Researcher: Which surface of the target, a rhodanese domain-containing protein from Methanocella, does this nanobody cover?

Target sequence: MATEQIKFISMQHLKRVMEGSEPYRLVDVRGKEDYDKEHIKGAMSLPLDDLDRAKSLFKPDELIIVYCDSFVCSASSSAAKMLAGMGFHNVRDYKGGVREWKMGGLPTESS

Starting nanobody: EVQLVESGGGLVQPGGSLRLSCAASGFTGSYIDSSWVRQAPGKGLEWIGRIDSDGDTLYNPSLESLVTISRDNSKNTLYLQMNSLRAEDTATYYCARLDEVEDDDDDIYYIYWGQGTTVTVSS

Predicted structure:
């Protein structure tokens, strides 16, 4: 009975993933309104409260990167734990969130 | 055994300055970045800023003019300089460190937290 350890990803590593050619899923787990106002470029909206929909959206082996607002937001860590419990094997928590991304001058979008 | 120990907290008068330290020991992986975070009594966590392995800093905009984060690599110690302190800056201050685990897995990172140091700003 091992406690699942959350795997994190840094801003620079996420930037490399997004600049690369390998497939990934970038998932904003904040509420839909926050996503619509501004989110990391290329992210999809899947709020923590609706996370069970991941089973119909993702394959178990896909690289899934979750984030929320900032380093102190707990929702992305909760999402990472839940996804692992659903059988997704390749999940990372981007703890810096949209706040760090914006402050680093990296691209965001609105819907 | 990895350890982060904050120090330098205490009682300070409004308008004063204080430098907090976070001494790291036992880390064998690659340093990625460190953050300072604070928690005022009865409140949630507030991110202050972070410094990465290149020395680049990012700060919470509401605090940017009041704080400076620096790191002394030779002492493996992170600093938070705070100026013009106010009563609302009373909080427990924590450091957190993102570090790559020393093994064969590329880009697998964990976050380590210190125990905190308390700053009280009061007349």
């Amino acid at each position: 009975m091992a406690t699942e350890q959350i795997k994190f990803i840094s801003m620079q590593h996420l930037k490399r993933v997004m600049e690369g050619s390998e497939p990934y899923r970038l998932v904003d787990v904040r509420g839909k309104e926050d996503y619509d106002k501004e989110h990391i470029k290329g992210a999809m909206s899947l709020p923590l409260d609706d996370l069970d929909r991941a089973k119909s959206l993702f394959k178990p082996d896909e690289l899934i990167i979750v984030y929320c607002d900032s380093f102190v937001c707990s929702a992305s860590s909760s999402a990472a734990k839940m996804l692992a419990g659903m059988g997704f094997h390749n999940v990372r928590d981007y703890k810096g969130g949209v706040r760090e991304w914006k402050m680093g001058g990296l691209p965001t979008e609105s819907s | 055994e990895v350890q982060l120990v904050e120090s330098g907290g205490g009682l300070v008068q409004p308008g004063g300055s204080l430098r907090l330290s976070c001494a790291a020991s036992g880390f064998t992986g690659s340093y990625i970045d460190s953050s300072w975070v604070r928690q005022a009594p009865g409140k949630g966590l507030e991110w202050i800023g972070r410094i990465d392995s290149d020395g680049d800093t990012l700060y919470n905009p509401s605090l940017e003019s009041l704080v400076t984060i620096s790191r002394d690599n030779s002492k493996n110690t992170l600093y938070l300089q705070m100026n013009s302190l106010r009563a609302e800056d009373t909080a427990t201050y924590y450091c957190a460190r993102l570090d790559e685990v020393e093994d064969d897995d590329d880009d697998i990172y964990y976050i380590y937290w210190g125990q905190g140091t308390t700053v009280t700003v009061s007349s």

Modeller: It covers target loop residues including F8, F71 and V72, and a helical stretch around E100 and M103. Numbering is sequential along each chain, not by an antibody scheme. All structures and outcomes here are computed, and none is measured.

Researcher: What happens with I32->L and S35->E in CDR1, plus Y109->G and I111->T in CDR3?

Modeller: Predicted affinity falls sharply, and no reliable pose emerges. Originally, binder S35 and I111 touch target F71, while Y109 and I111 meet target F8. Adding charge and stripping nonpolar surface there probably hurts, but no single mutation can be blamed.

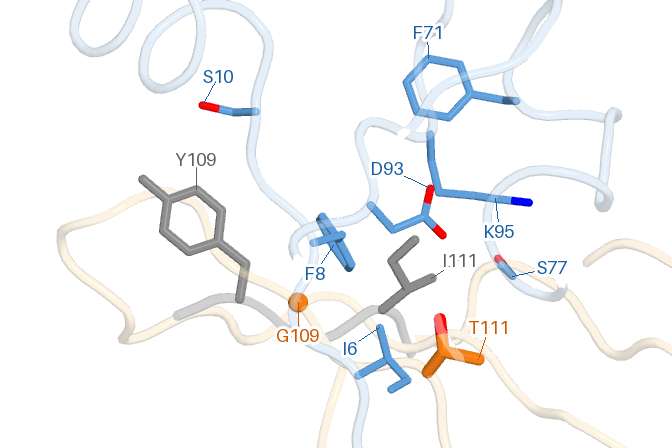
Y109->G and I111->T near target F8, S10, F71 and K95, with old side chains gray, new ones orange and target residues blue. Throughout, dashed lines are the polar contacts of just the one model drawn; the discussion ignores those that don't recur across predictions.

Researcher: And R50->K in CDR2?

Modeller: The prediction comes out about level. Lysine preserves the salt bridge to target E100, so either positive side chain seems to serve. The starting design remains the running best.

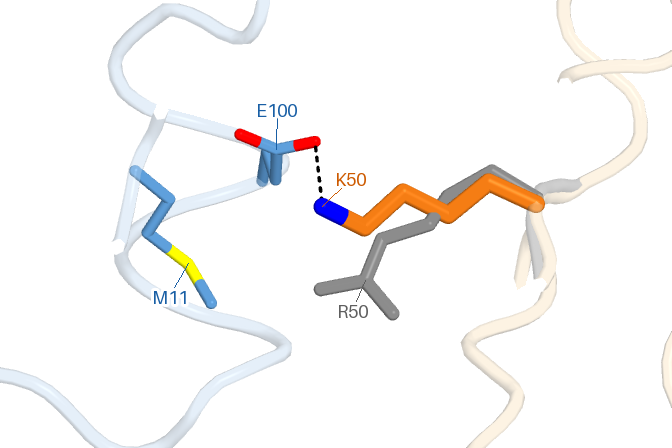
R50->K beside target M11 and E100.

Researcher: What about I111->K?

Modeller: It is predicted to weaken binding greatly. Isoleucine lies against target F8, F71 and K95, whereas lysine leaves no dependable pose. A positive charge probably sits badly between aromatic rings and another lysine.

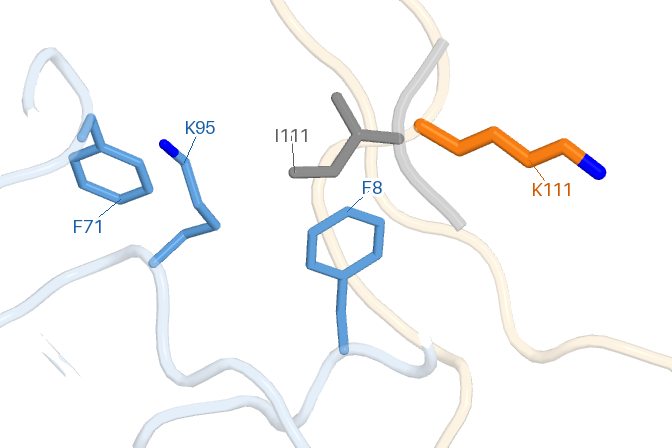
I111->K with target F8, F71 and K95.

Researcher: How do I32->V, S53->D, I108->T and Y110->R fare, across the three CDRs?

Modeller: Predicted affinity hardly moves, so none is kept. Binder positions 108 and 110 loosen their contacts with target K7 and Q5, while 32 and 53 stay peripheral. Binder D106 gains a salt bridge to target K7 as D107 loses one to target R16, perhaps an even trade.

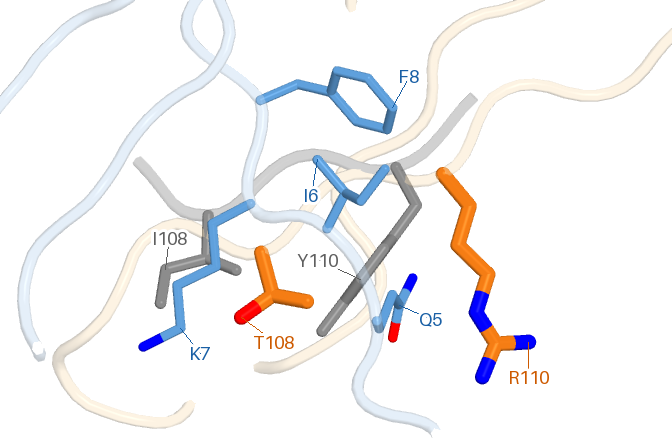
Y110->R and I108->T along target Q5, I6, K7 and F8.

Researcher: And S35->V?

Modeller: The modelled interaction is about as strong, and serine stays. Valine also touches target F71, but binder V37 loses its contact with that ring, possibly cancelling any benefit.

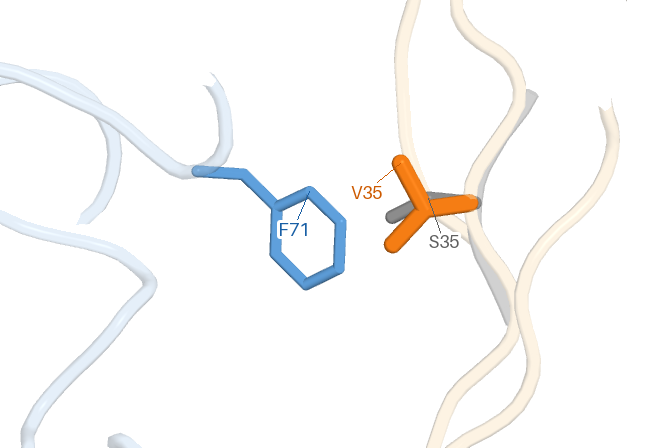
S35->V next to target F71.

Researcher: What of I32->V, I108->V, Y110->N and I111->D together?

Modeller: This step comes out far behind in the prediction, without a trustworthy pose. I suspect the aspartate, which replaces nonpolar contact with target F8 and F71, though this step cannot separate the mutations.

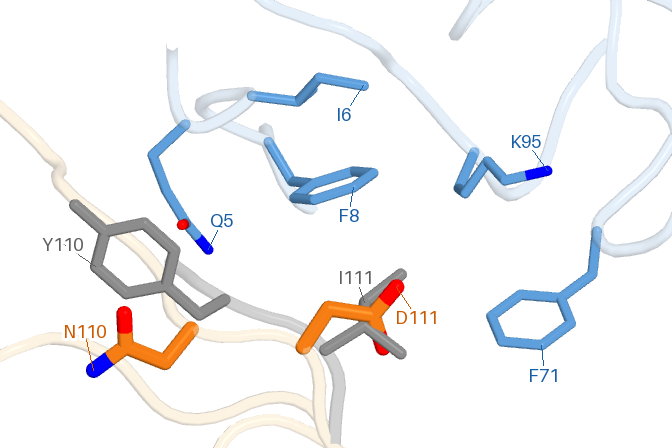
I111->D and Y110->N laid onto the earlier pose, near target Q5, F8, F71 and K95.

Researcher: What does A96->L do, at the base of CDR3?

Modeller: The modelled interaction gets much weaker, and the pose becomes uncertain. Alanine's methyl group rests against target F71, where there is probably no room for leucine.

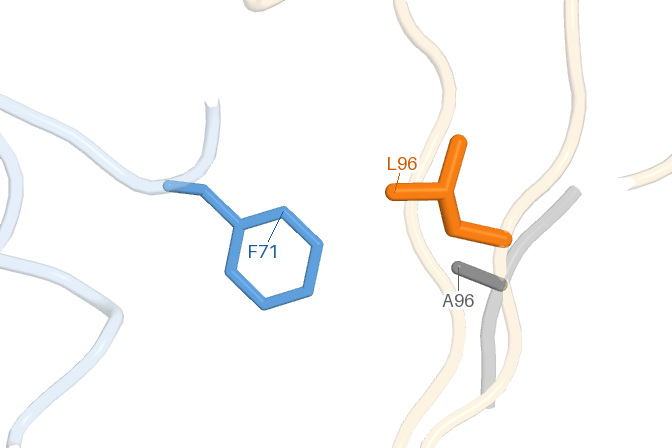
A96->L beside target F71.

Researcher: And I111->D alone?

Modeller: Predicted affinity falls steeply, again with no reliable pose. So this mutation is enough to cause such a loss, probably because burying a carboxylate against target F8 and F71 is costly.

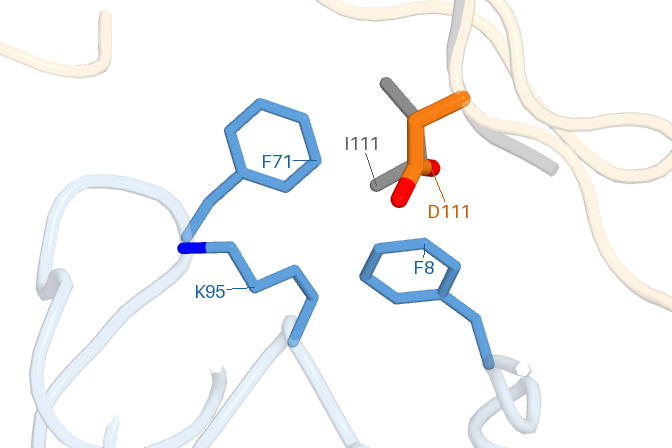
I111->D laid onto the earlier pose, with target F8, F71 and K95.

Researcher: What about Y110->G in CDR3?

Modeller: It is predicted to strengthen binding and joins the running best. Tyrosine's contact with target Q5 disappears, while binder D107 trades its salt bridge with target R16 for a salt bridge and backbone hydrogen bond with target R92. Glycine's flexibility may let the loop settle differently.

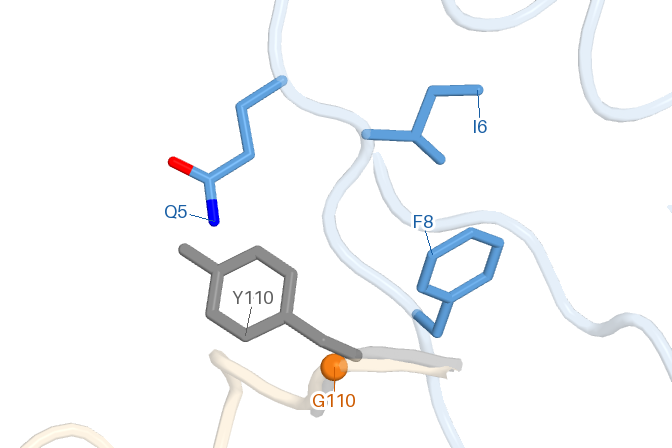
Y110->G near target Q5, I6 and F8.

Researcher: And D52->Y in CDR2?

Modeller: It comes out behind in the prediction. Aspartate has no lasting contact, and tyrosine adds a hydrogen bond to target E100. However, binder D106 loses its backbone hydrogen bond to target H13, which may outweigh the gain.

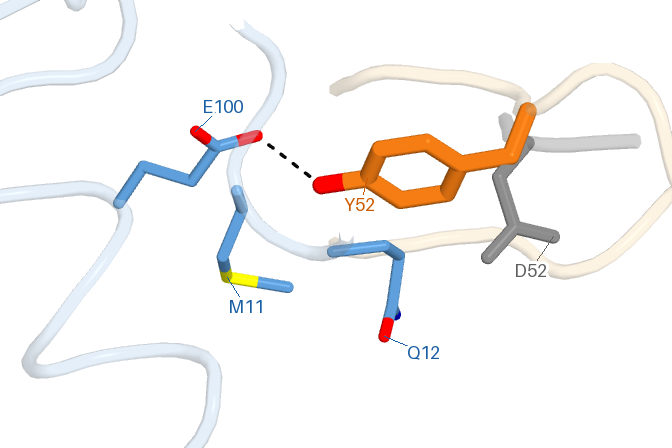
D52->Y with target M11, Q12 and E100.

Researcher: How does V101->Y fare in CDR3?

Modeller: Predicted affinity falls. Neither side chain holds onto the target, but binder D106 and D107 lose backbone hydrogen bonds to target H13 and R92, suggesting that the loop shifts.

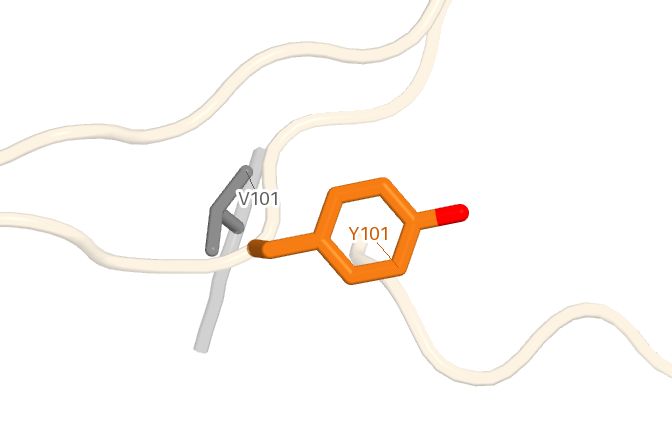
V101->Y, with no target residue near enough to draw.

Researcher: And Y109->I, in the same loop?

Modeller: The modelled interaction gets weaker. In the running best, tyrosine spans target F8, I9, S10 and H13, hydrogen bonding to the histidine. Isoleucine, shorter and lacking a hydroxyl, reaches only F8 and I9, which likely explains the loss.

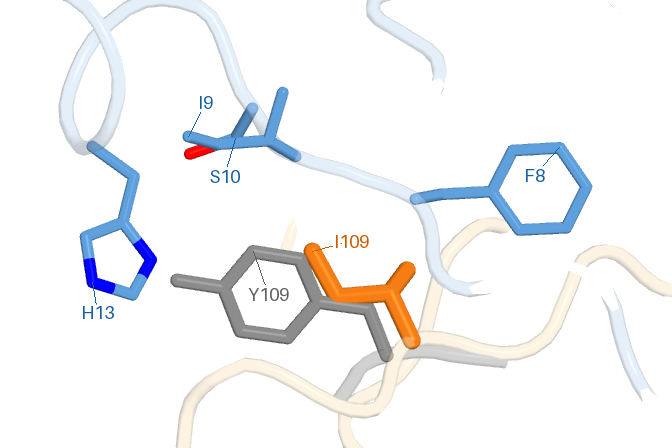
Y109->I against target F8, I9, S10 and H13.

Researcher: What about S53->Y in CDR2 with V101->Y, D103->G and D104->G in CDR3?

Modeller: This step comes out ahead in the prediction, and all four carry forward. Binder Y101 now lies against target K7, and binder L98 moves from target S10 to F71 and K95. The other three mutated positions make no steady contact. Since V101->Y alone is unfavorable, context matters: perhaps the glycines free the loop to place the ring.

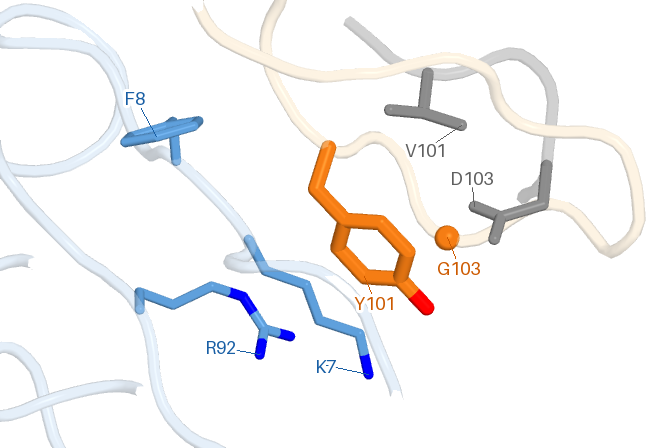
V101->Y and D103->G near target K7, F8 and R92, with the old binder laid onto the new pose.

Researcher: And D54->E in CDR2?

Modeller: Predicted affinity is essentially unchanged, and aspartate stays. The charge is the same, and neither residue engages the target.

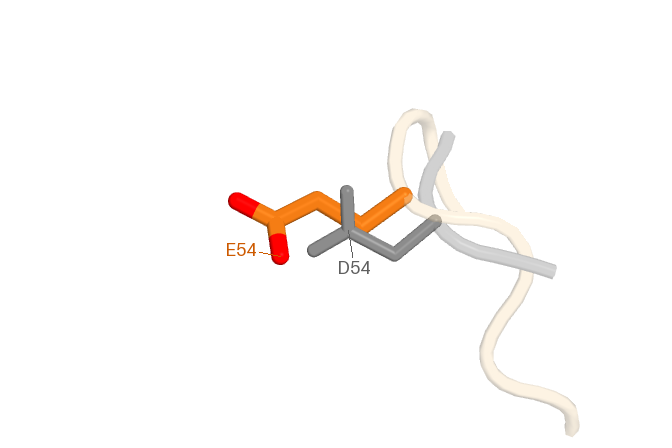
D54->E, with no target residue close enough to show.

Researcher: What does I108->S do in CDR3?

Modeller: Predicted affinity rises greatly, making this the running best. Neither side chain has a stable target contact at this stage, though binder D107 gains a backbone hydrogen bond to target Q5. A small polar residue may suit an exposed loop position, but the contacts do not explain so large a gain.

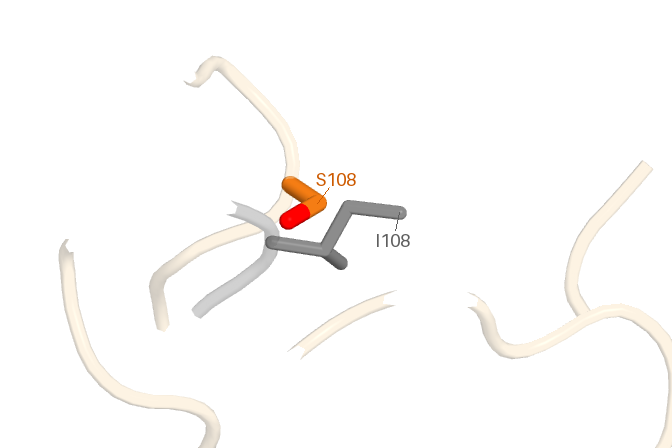
I108->S, with no target residue within drawing range.

Researcher: And I111->H?

Modeller: It is predicted to weaken binding severely. Isoleucine now makes backbone hydrogen bonds with target T3 and E4. Histidine still touches target F8 and F71 but loses those bonds, perhaps because its flat, more polar ring displaces the backbone.

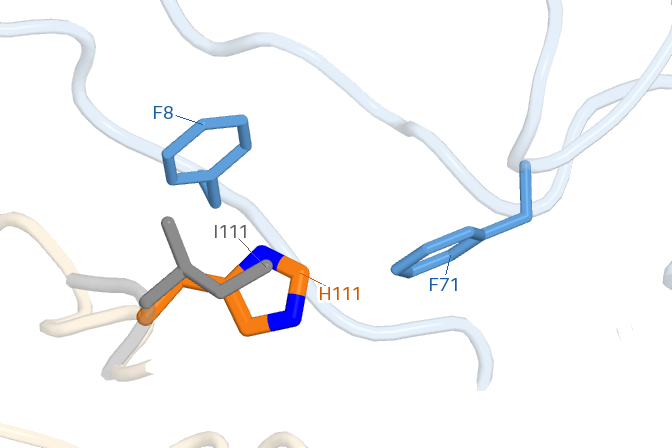
I111->H beside target F8 and F71, with the old binder laid onto the new pose.

Researcher: What about I111->L?

Modeller: It comes out roughly even in the prediction, so isoleucine stays. Leucine retains contact with target F8 and F71 and the backbone bond to target E4, suggesting that a similarly sized aliphatic side chain suffices.

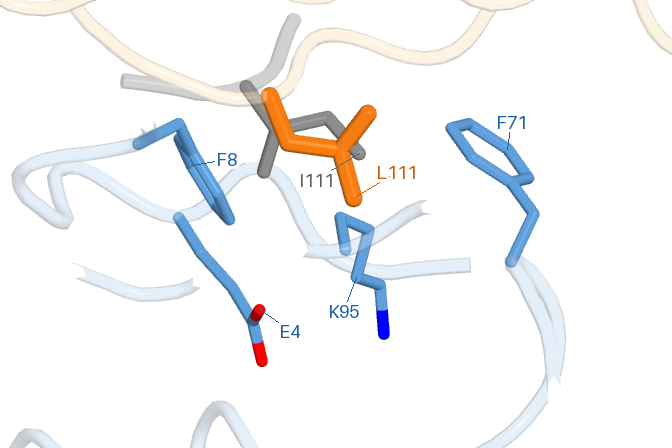
I111->L with target E4, F8, F71 and K95.

Researcher: Which design is best overall?

Modeller: The one carrying S53->Y, V101->Y, D103->G, D104->G, I108->S and Y110->G, which comes out far ahead of the start in the prediction.

Its sequence: EVQLVESGGGLVQPGGSLRLSCAASGFTGSYIDSSWVRQAPGKGLEWIGRIDYDGDTLYNPSLESLVTISRDNSKNTLYLQMNSLRAEDTATYYCARLDEYEGGDDDSYGIYWGQGTTVTVSS

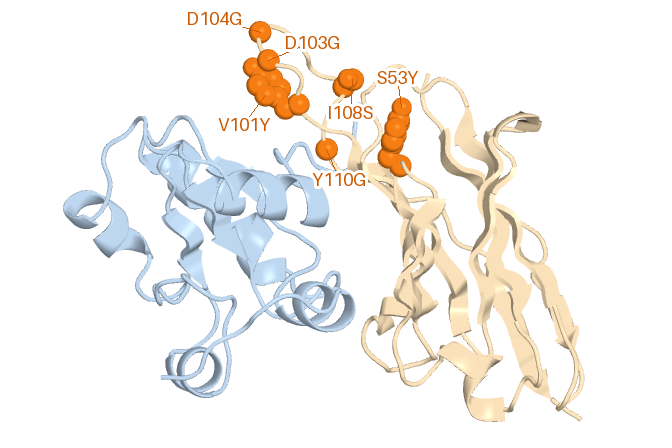
The whole final complex, with the target pale blue, the binder pale orange and side chains that differ from the start as orange spheres.

Researcher: What does this target want from a binder?

Modeller: The predictions favor a snug, mostly nonpolar pocket around target F71, formed by binder S35, V37, W47, A96, L98, I111 and W113. They favor alanine over leucine at 96, accept serine or valine at 35, and prefer isoleucine or leucine at 111, where charged residues and histidine are best avoided. Along the target helix, binder W47, L58 and P61 cover M103, and arginine or lysine at binder position 50 pairs with target E100.

They also favor a CDR3 lying along the target's N-terminal segment, held by backbone hydrogen bonds and by binder Y109 and Y112, with glycine at 110 and serine at 108. Binder Y101 is favored only alongside its companion mutations. Adding bulk just to gain a contact, as at binder position 52, can lower predicted affinity, while smaller loop residues that make no contact themselves can raise it.